User: The target is a DUF1902 domain-containing protein from Hyphomicrobiales: MIRHAVIRCAWDNDAGVWFVQETDIPGLMTEAPTLDALRRKLPIMIRDLDAFASGTEVELDLIAHAHERIRFEAA

The starting design is a 94-residue minibinder: SRRLLERYVREFVEELRERGELEELSEKSPQTHQYFFIIYAIRKLLGEPGLSNREAFRAVRKAKRENPELFREIYEGVREFIEIMRAERERRRR

Here is the predicted structure of the unmutated complex.
Amino acid sequence: MIRHAVIRCAWDNDAGVWFVQETDIPGLMTEAPTLDALRRKLPIMIRDLDAFASGTEVELDLIAHAHERIRFEAA
Amino acid sequence: SRRLLERYVREFVEELRERGELEELSEKSPQTHQYFFIIYAIRKLLGEPGLSNREAFRAVRKAKRENPELFREIYEGVREFIEIMRAERERRRR
């Protein structure tokens, strides 16, 4: 059985971390200082939480979003 | 504050033992240990036993900005909890 799960991650500039903003996986919340670290962490936690039935293959779609504000000095 | 989080680590371990959940959790990853301890500690700190996981992690992120000493203490508690879980797993395997 193949399942698809979406994990939307956002950057929190004030905290300096990527965090799980929204996901199909109930209750999954976590954070990491880099997107690469978060990517390695998520499959471990998903398995530990027993989020899917035995024999399930899960395709994870990780979607990352960051917001940046740039101010230019007035002349 | 420091003594409070140290107490929460001990209390959480004791609660897990009383519920018969300590062994199972000790077999999980450090990432999972961090997840469960943070939720427990934040709920205790705020006096909100029904606080959602999303709200708990939002509070941690807020603390990093607004109360860095509390943030540091929470993560020191996480580290201690992880070590206790590792020791529990190793004891069972001896």

Where do they meet?

Expert: All structures and binding effects here are computed predictions, not measurements. The binder's third helix and the loop before it lie against a helical patch of the target that includes K41, M45, D48 and L49. Its fourth helix covers strands and loops carrying target D12, D14, A15, V17, F19 and Q21. Both helices reach target G27 and M29.

Each mutant is compared with the reference, meaning the best design so far, initially the starting sequence.

User: Explain what A41->L + N53->A + I84->A in the binder does to binding.

Expert: It is predicted to impair binding. Binder N53, in helix 4, hydrogen-bonds to the backbone of target G27, while binder A41 and I84 have no lasting contact with the target. The mutant cannot be placed reliably, and none of the three changes can be blamed individually.

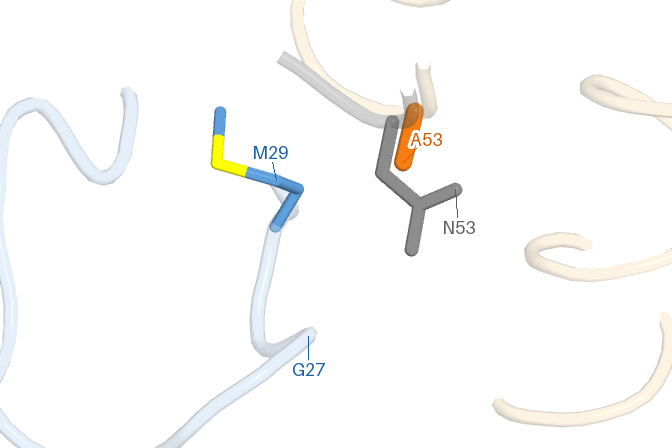
Binder N53->A is shown near target G27 and M29, with the old side chain gray, the new one orange and target residues blue. Each close-up shows one of several predicted models, with close polar atoms joined by dashes; the discussion ignores those that don't recur across predictions.

User: What happens to binding in the Q31->M mutant?

Expert: Predicted binding drops sharply. Binder Q31, in helix 3, rests against target K41 and M45. Where methionine would settle is uncertain, but a nonpolar tip may be a poor neighbor for the charged lysine.

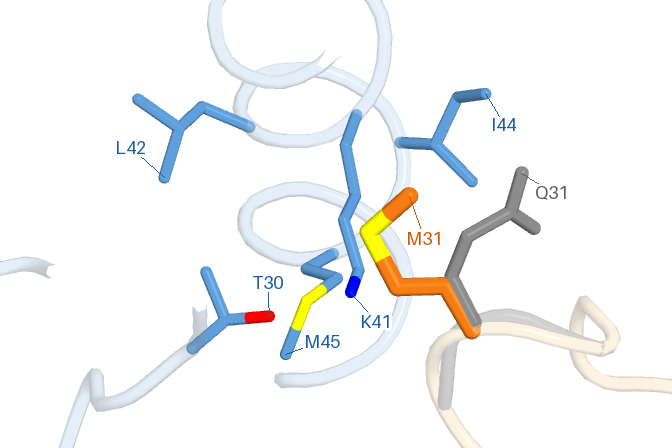
Binder Q31->M is laid onto the reference pose beside target T30, K41, L42, I44 and M45.

User: Is the effect of R54->F on affinity positive, negative, or null?

Expert: Strongly negative, as modelled. Binder R54, in helix 4, hydrogen-bonds to the backbone of target Q21 and lies against target M29. No dependable complex emerges for the mutant. Phenylalanine could suit a methionine neighbor, but its ring cannot supply that bond, which may explain the loss.

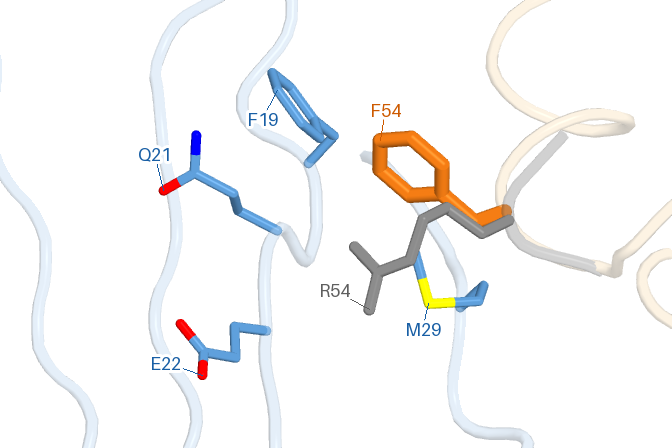
Binder R54->F is shown with target F19, Q21, E22 and M29.

User: Is the N53->H mutant a poorer binder than the reference?

Expert: Yes, it is predicted to be poorer. The binder's asparagine sits close enough to bond with the backbone of target G27. The mutant's placement is unresolved, though a bulkier ring may fit badly so near that loop.

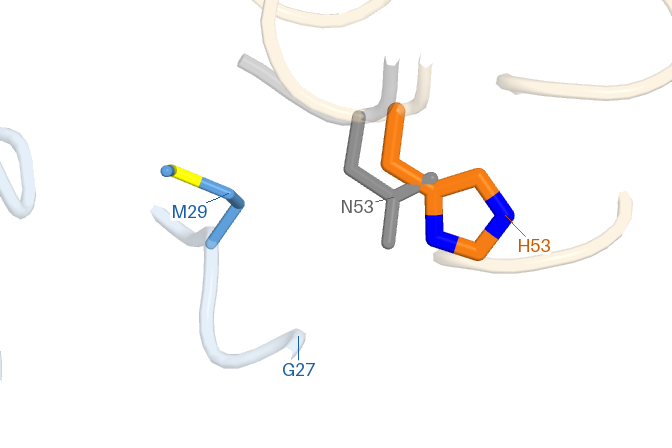
Binder N53->H appears beside target G27 and M29.

User: Explain what R54->N does to binding.

Expert: It impairs computed binding. Asparagine can donate hydrogen bonds, but it may be too short to reach the target's Q21 backbone and cover M29 as arginine does. Its own contacts remain undetermined.

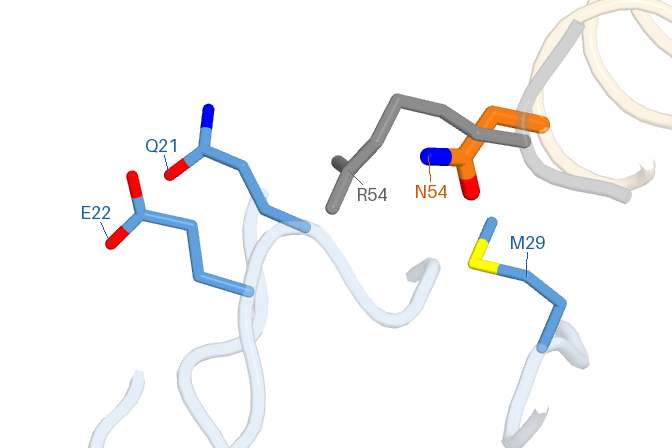
Binder R54->N is drawn with target Q21, E22 and M29.

User: What happens to binding with F36->M?

Expert: It is expected to go down. Binder F36, in helix 3, makes a hydrophobic contact with target L49. The mutant has no trustworthy bound arrangement, but flexible methionine plausibly covers the leucine less well than a broad, rigid ring.

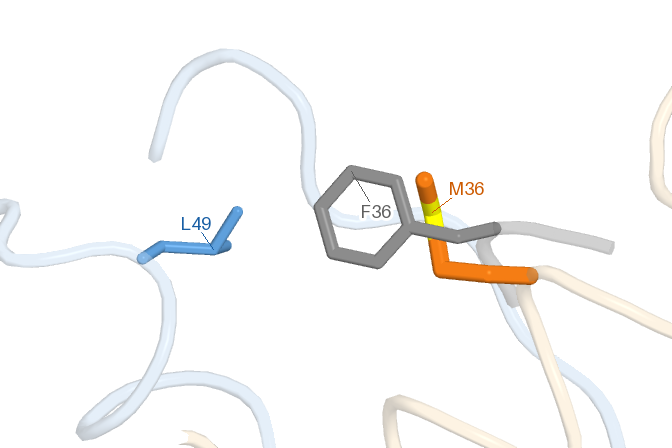
Binder F36->M is shown next to target L49.

User: Is the effect of S29->H positive, negative, or null?

Expert: Negative, by a large predicted margin. Binder S29, in the loop before helix 3, hydrogen-bonds to target D48 through both its backbone and its hydroxyl. Histidine is probably too large to preserve that compact pairing, although the mutant's geometry is uncertain.

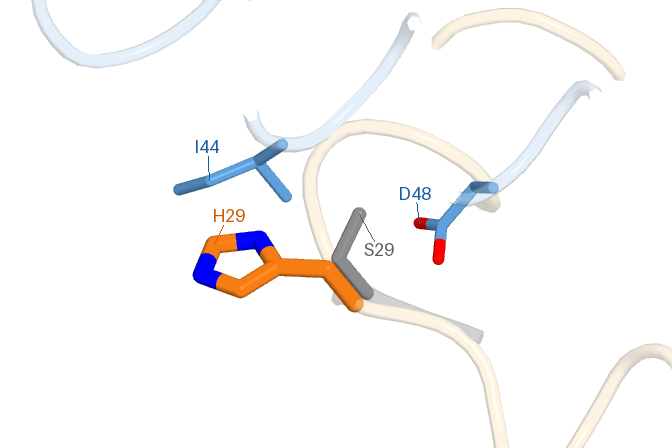
Binder S29->H is overlaid on the reference pose near target I44 and D48.

User: Is the T32->I mutant a poorer binder than the reference?

Expert: Yes, far poorer in the prediction. Binder T32, in helix 3, touches target D48 and hydrogen-bonds to it. Isoleucine keeps the branched shape but lacks the hydroxyl, so it likely deprives the carboxylate of a partner. There is no reliable mutant complex to confirm this.

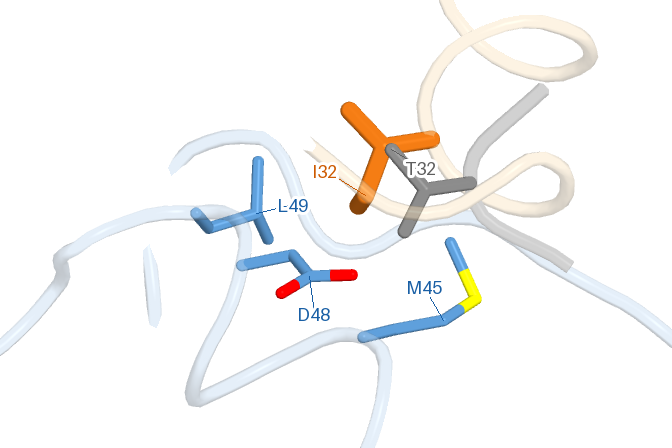
Binder T32->I appears with target M45, D48 and L49.

User: Explain what R65->Y does to binding.

Expert: It weakens modelled binding. Binder R65, in helix 4, lies against target D14 and forms a salt bridge with it. Tyrosine's position is unclear, but losing the positive charge is a reasonable explanation.

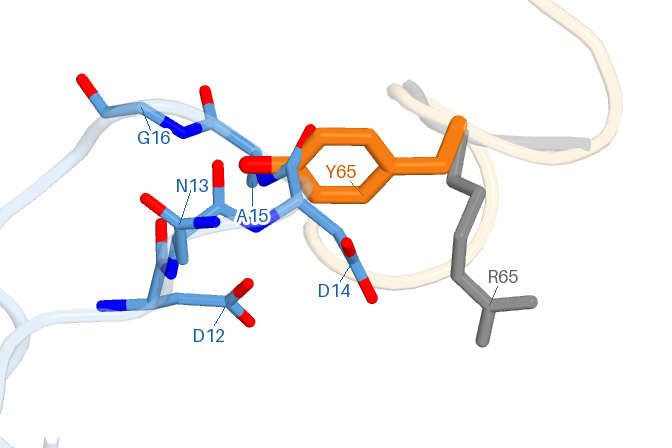
Binder R65->Y is laid onto the reference pose by target D12, N13, D14, A15 and G16.

User: What happens to binding in the S29->K mutant?

Expert: It is predicted to fall steeply. Lysine might seem a good match for target D48, yet no convincing docking results. Together with the histidine mutant, this suggests that serine's small size and precise hydrogen bonding matter more than an opposite charge.

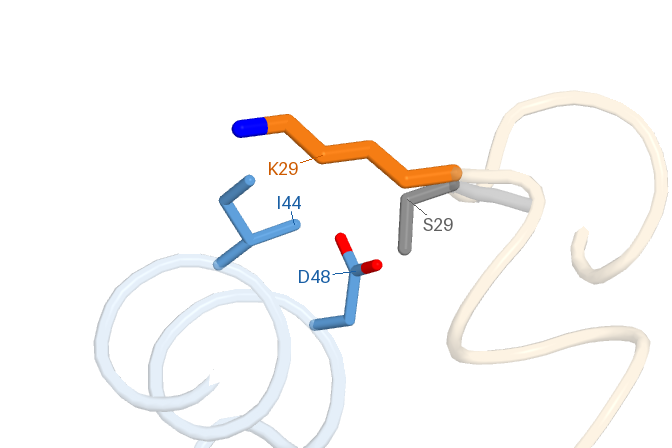
Binder S29->K is superimposed on the reference pose with target I44 and D48.

User: Is the effect of K64->Q on affinity positive, negative, or null?

Expert: The computed effect is strongly negative. Binder K64, in helix 4, leans on target A15 and hydrogen-bonds to its backbone. Glutamine is shorter and neutral, so it may hold this acidic stretch of the target less well. Its contacts cannot be assigned.

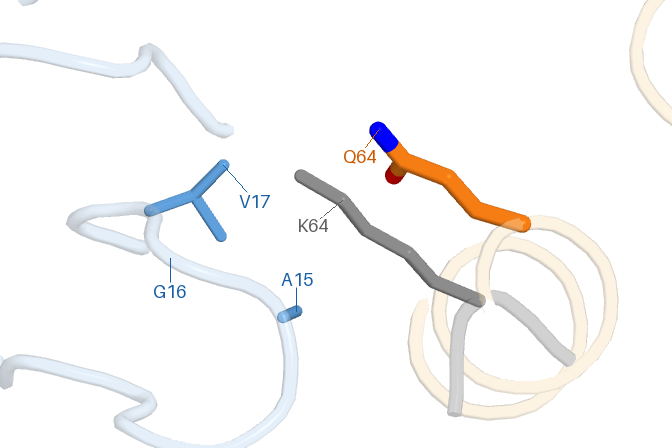
Binder K64->Q is shown beside target A15, G16 and V17.

User: Is the R61->K mutant a poorer binder than the reference?

Expert: Yes, it is expected to be much poorer. Binder R61, in helix 4, stretches across target D12, A15, V17 and F19 and forms a salt bridge with D12. The mutant finds no clear binding mode. Since lysine keeps the charge, arginine's reach and flat guanidinium group probably matter.

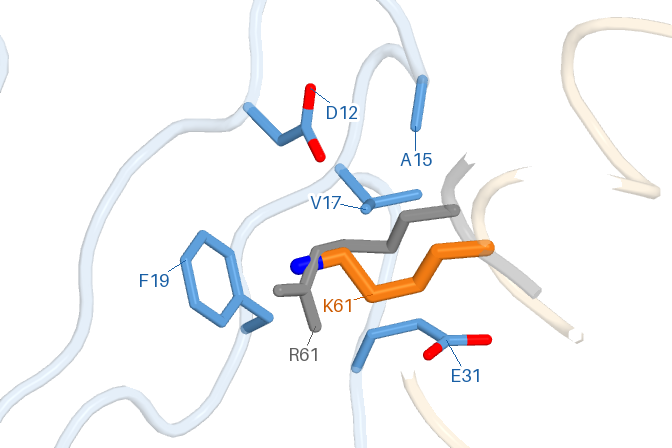
Binder R61->K is drawn among target D12, A15, V17, F19 and E31.

User: Explain what R54->I does to binding.

Expert: It severely impairs predicted binding. Isoleucine's side chain cannot replace the bond to the target's Q21 backbone, and the new interface is unresolved. Both hydrophobic replacements fare worse than asparagine, hinting that a greasy partner for target M29 is not enough.

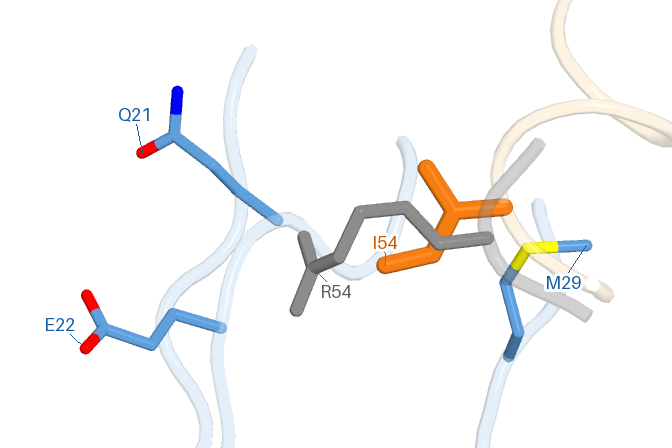
Binder R54->I appears near target Q21, E22 and M29.

User: What happens to binding with R61->L + K64->H + Y75->P?

Expert: It goes down in the prediction. Leucine cannot keep the salt bridge to target D12, and histidine may miss the backbone of target A15. Binder Y75 only grazes target E31, but proline could distort helix 5. The changes come together and yield no dependable complex, so their shares are unknown.

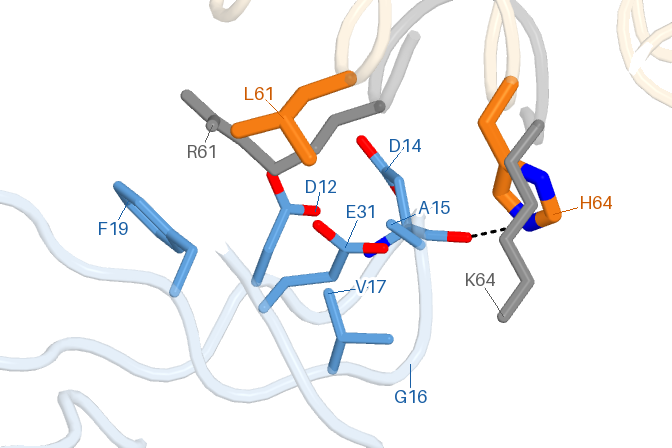
Binder R61->L + K64->H is shown with target D12, D14, A15, G16, V17, F19 and E31.

User: Is the effect of Y40->W positive, negative, or null?

Expert: Negative, as computed. Binder Y40, in helix 3, has no persistent target contact, and the mutant cannot be positioned with confidence. The contacts do not explain this result.

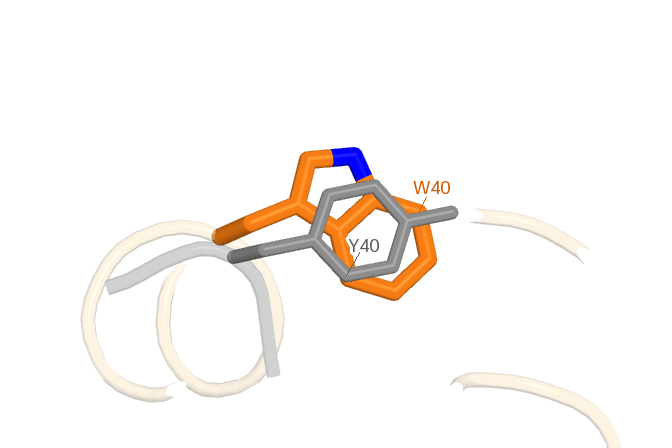
Binder Y40->W is shown with no target residue close enough to draw.

User: Is the Q31->D mutant a poorer binder than the reference?

Expert: No, it is predicted to be a far better binder. Aspartate keeps glutamine's contacts with target K41 and M45 and adds a salt bridge to K41. Charge pairing likely explains the gain, consistent with the poor showing of methionine here. This mutant replaces the starting design as the reference.

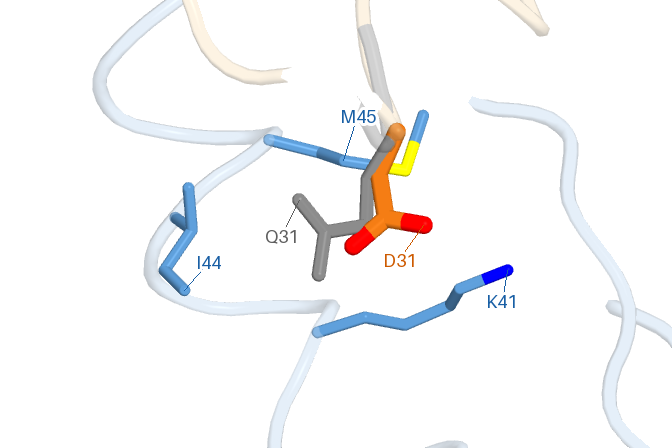
Binder Q31->D is drawn beside target K41, I44 and M45.

User: Explain what N53->A does to the binding of this reference.

Expert: It enhances predicted binding. Alanine gives up the hydrogen bond to target G27 and only brushes G27 and M29, while binder F57 gains contact with target E31. A small side chain may let helix 4 settle more favorably, which would also fit histidine's result.

The earlier triple mutant contained this change too, so its loss may reflect the other two changes or the absence of binder D31. The reference now carries Q31->D + N53->A.

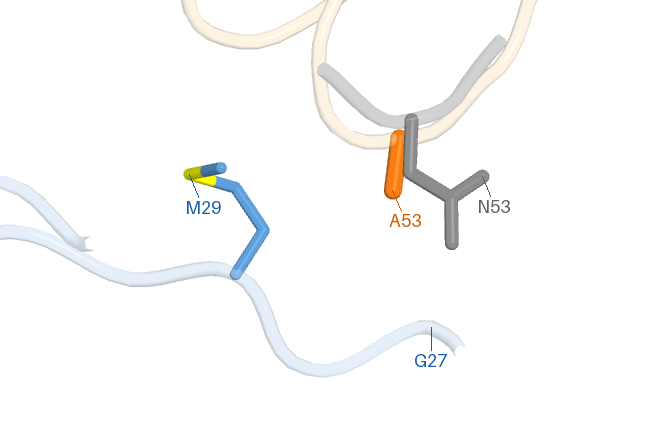
Binder N53->A appears next to target G27 and M29.

User: What happens to binding in the Y35->F + R54->V + R61->L mutant?

Expert: Modelled binding falls a long way. In helix 3, binder F35 retains tyrosine's contacts with target M29, M45 and L49 but loses those with G27, including the hydrogen bond. Binder V54 loses the bond to target Q21 and scarcely reaches M29. Binder L61 keeps only target A15, giving up V17, F19 and the D12 salt bridge.

Binder F57 picks up target T30, evidently without compensating. The lost arginines are plausible causes given the single mutants, but this combination isolates nothing. The reference stays.

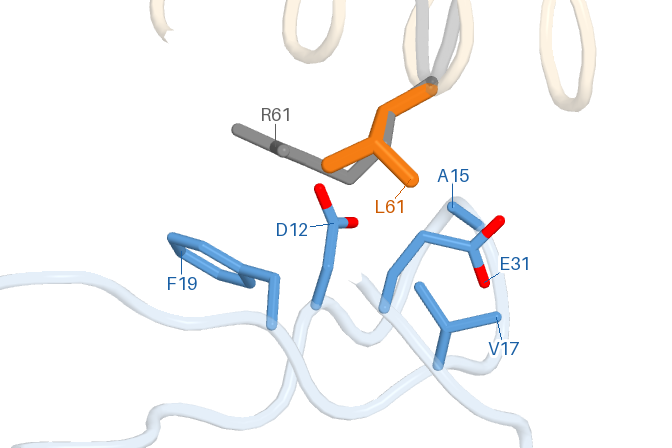
Binder R61->L is shown with target D12, A15, V17, F19 and E31.

User: Is the effect of Q34->E + Y35->M + F71->R on affinity positive, negative, or null?

Expert: Positive, according to the prediction. Binder Q34 in helix 3 and F71 in helix 5 have no stable target contacts, whereas E34 forms a salt bridge with target K41 and R71 forms one with target E31. Binder M35 keeps target M29 and M45 and adds L28, while losing L49 and the contacts with G27.

Elsewhere, binder S29 gains target I44 and binder F57 gains target T30. Binder D31 still touches target K41 but loses its salt bridge, so the lysine effectively switches partners. New charge pairing and rearranged packing may both help, though no change can be credited alone. All three enter the reference.

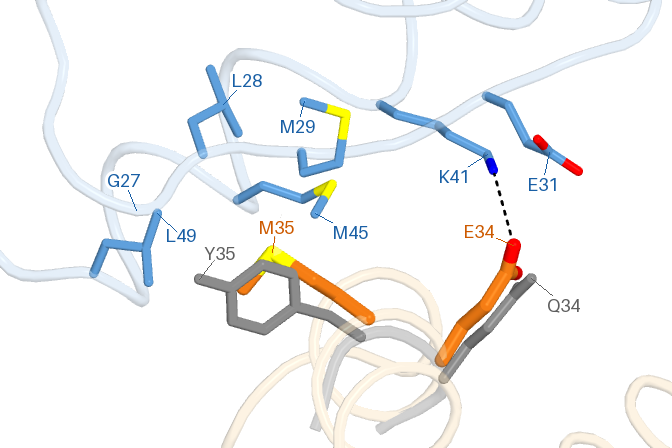
Binder Q34->E + Y35->M is drawn with target G27, L28, M29, E31, K41, M45 and L49.

User: Which design is best overall?

Expert: The one carrying Q31->D + Q34->E + Y35->M + N53->A + F71->R, which has a confidently modelled interface and is predicted to bind far better than the start.

Its sequence is: SRRLLERYVREFVEELRERGELEELSEKSPDTHEMFFIIYAIRKLLGEPGLSAREAFRAVRKAKRENPELRREIYEGVREFIEIMRAERERRRR

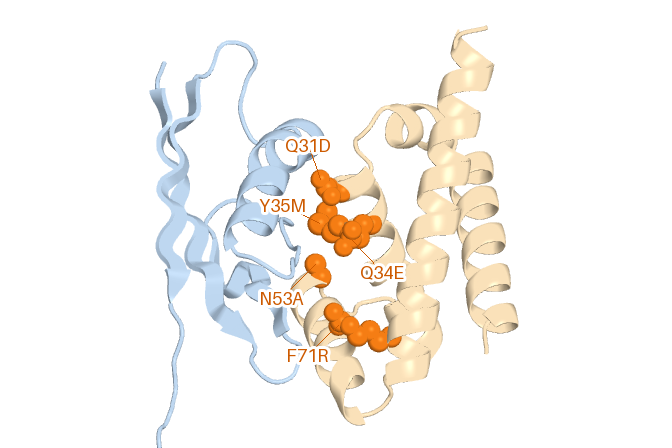
The whole final complex is shown with the target pale blue, the binder pale orange and side chains that differ from the start as orange spheres.

User: What does this target want from a binder?

Expert: At the target's helical patch, the predictions favor an acidic partner for K41. Binder D31 has the clearest evidence, although E34 holds the salt bridge in the final design. Target D48 appears to want small hydroxyl side chains, supplied by binder S29 and T32. Next to these, binder F36 offers a ring to target L49, and a hydrophobic residue at binder position 35 covers target M29 and M45.

Along the strands and loops, the predictions favor long, basic side chains: binder R54 for the target's Q21 backbone, R61 for the surface around D12, K64 for the A15 backbone and R65 for D14. Binder position 53 does best as a small alanine, near where binder F57 spans target M29, T30 and E31. Binder R71 and Y75 also pair with target E31, though neither is tested alone.

The predictions argue against bulk at binder positions 29 and 53, nonpolar replacements at 31 and 32, methionine at 36 and tryptophan at 40. They also disfavor replacing the basic interface residues of helix 4, even by a swap as mild as R61->K.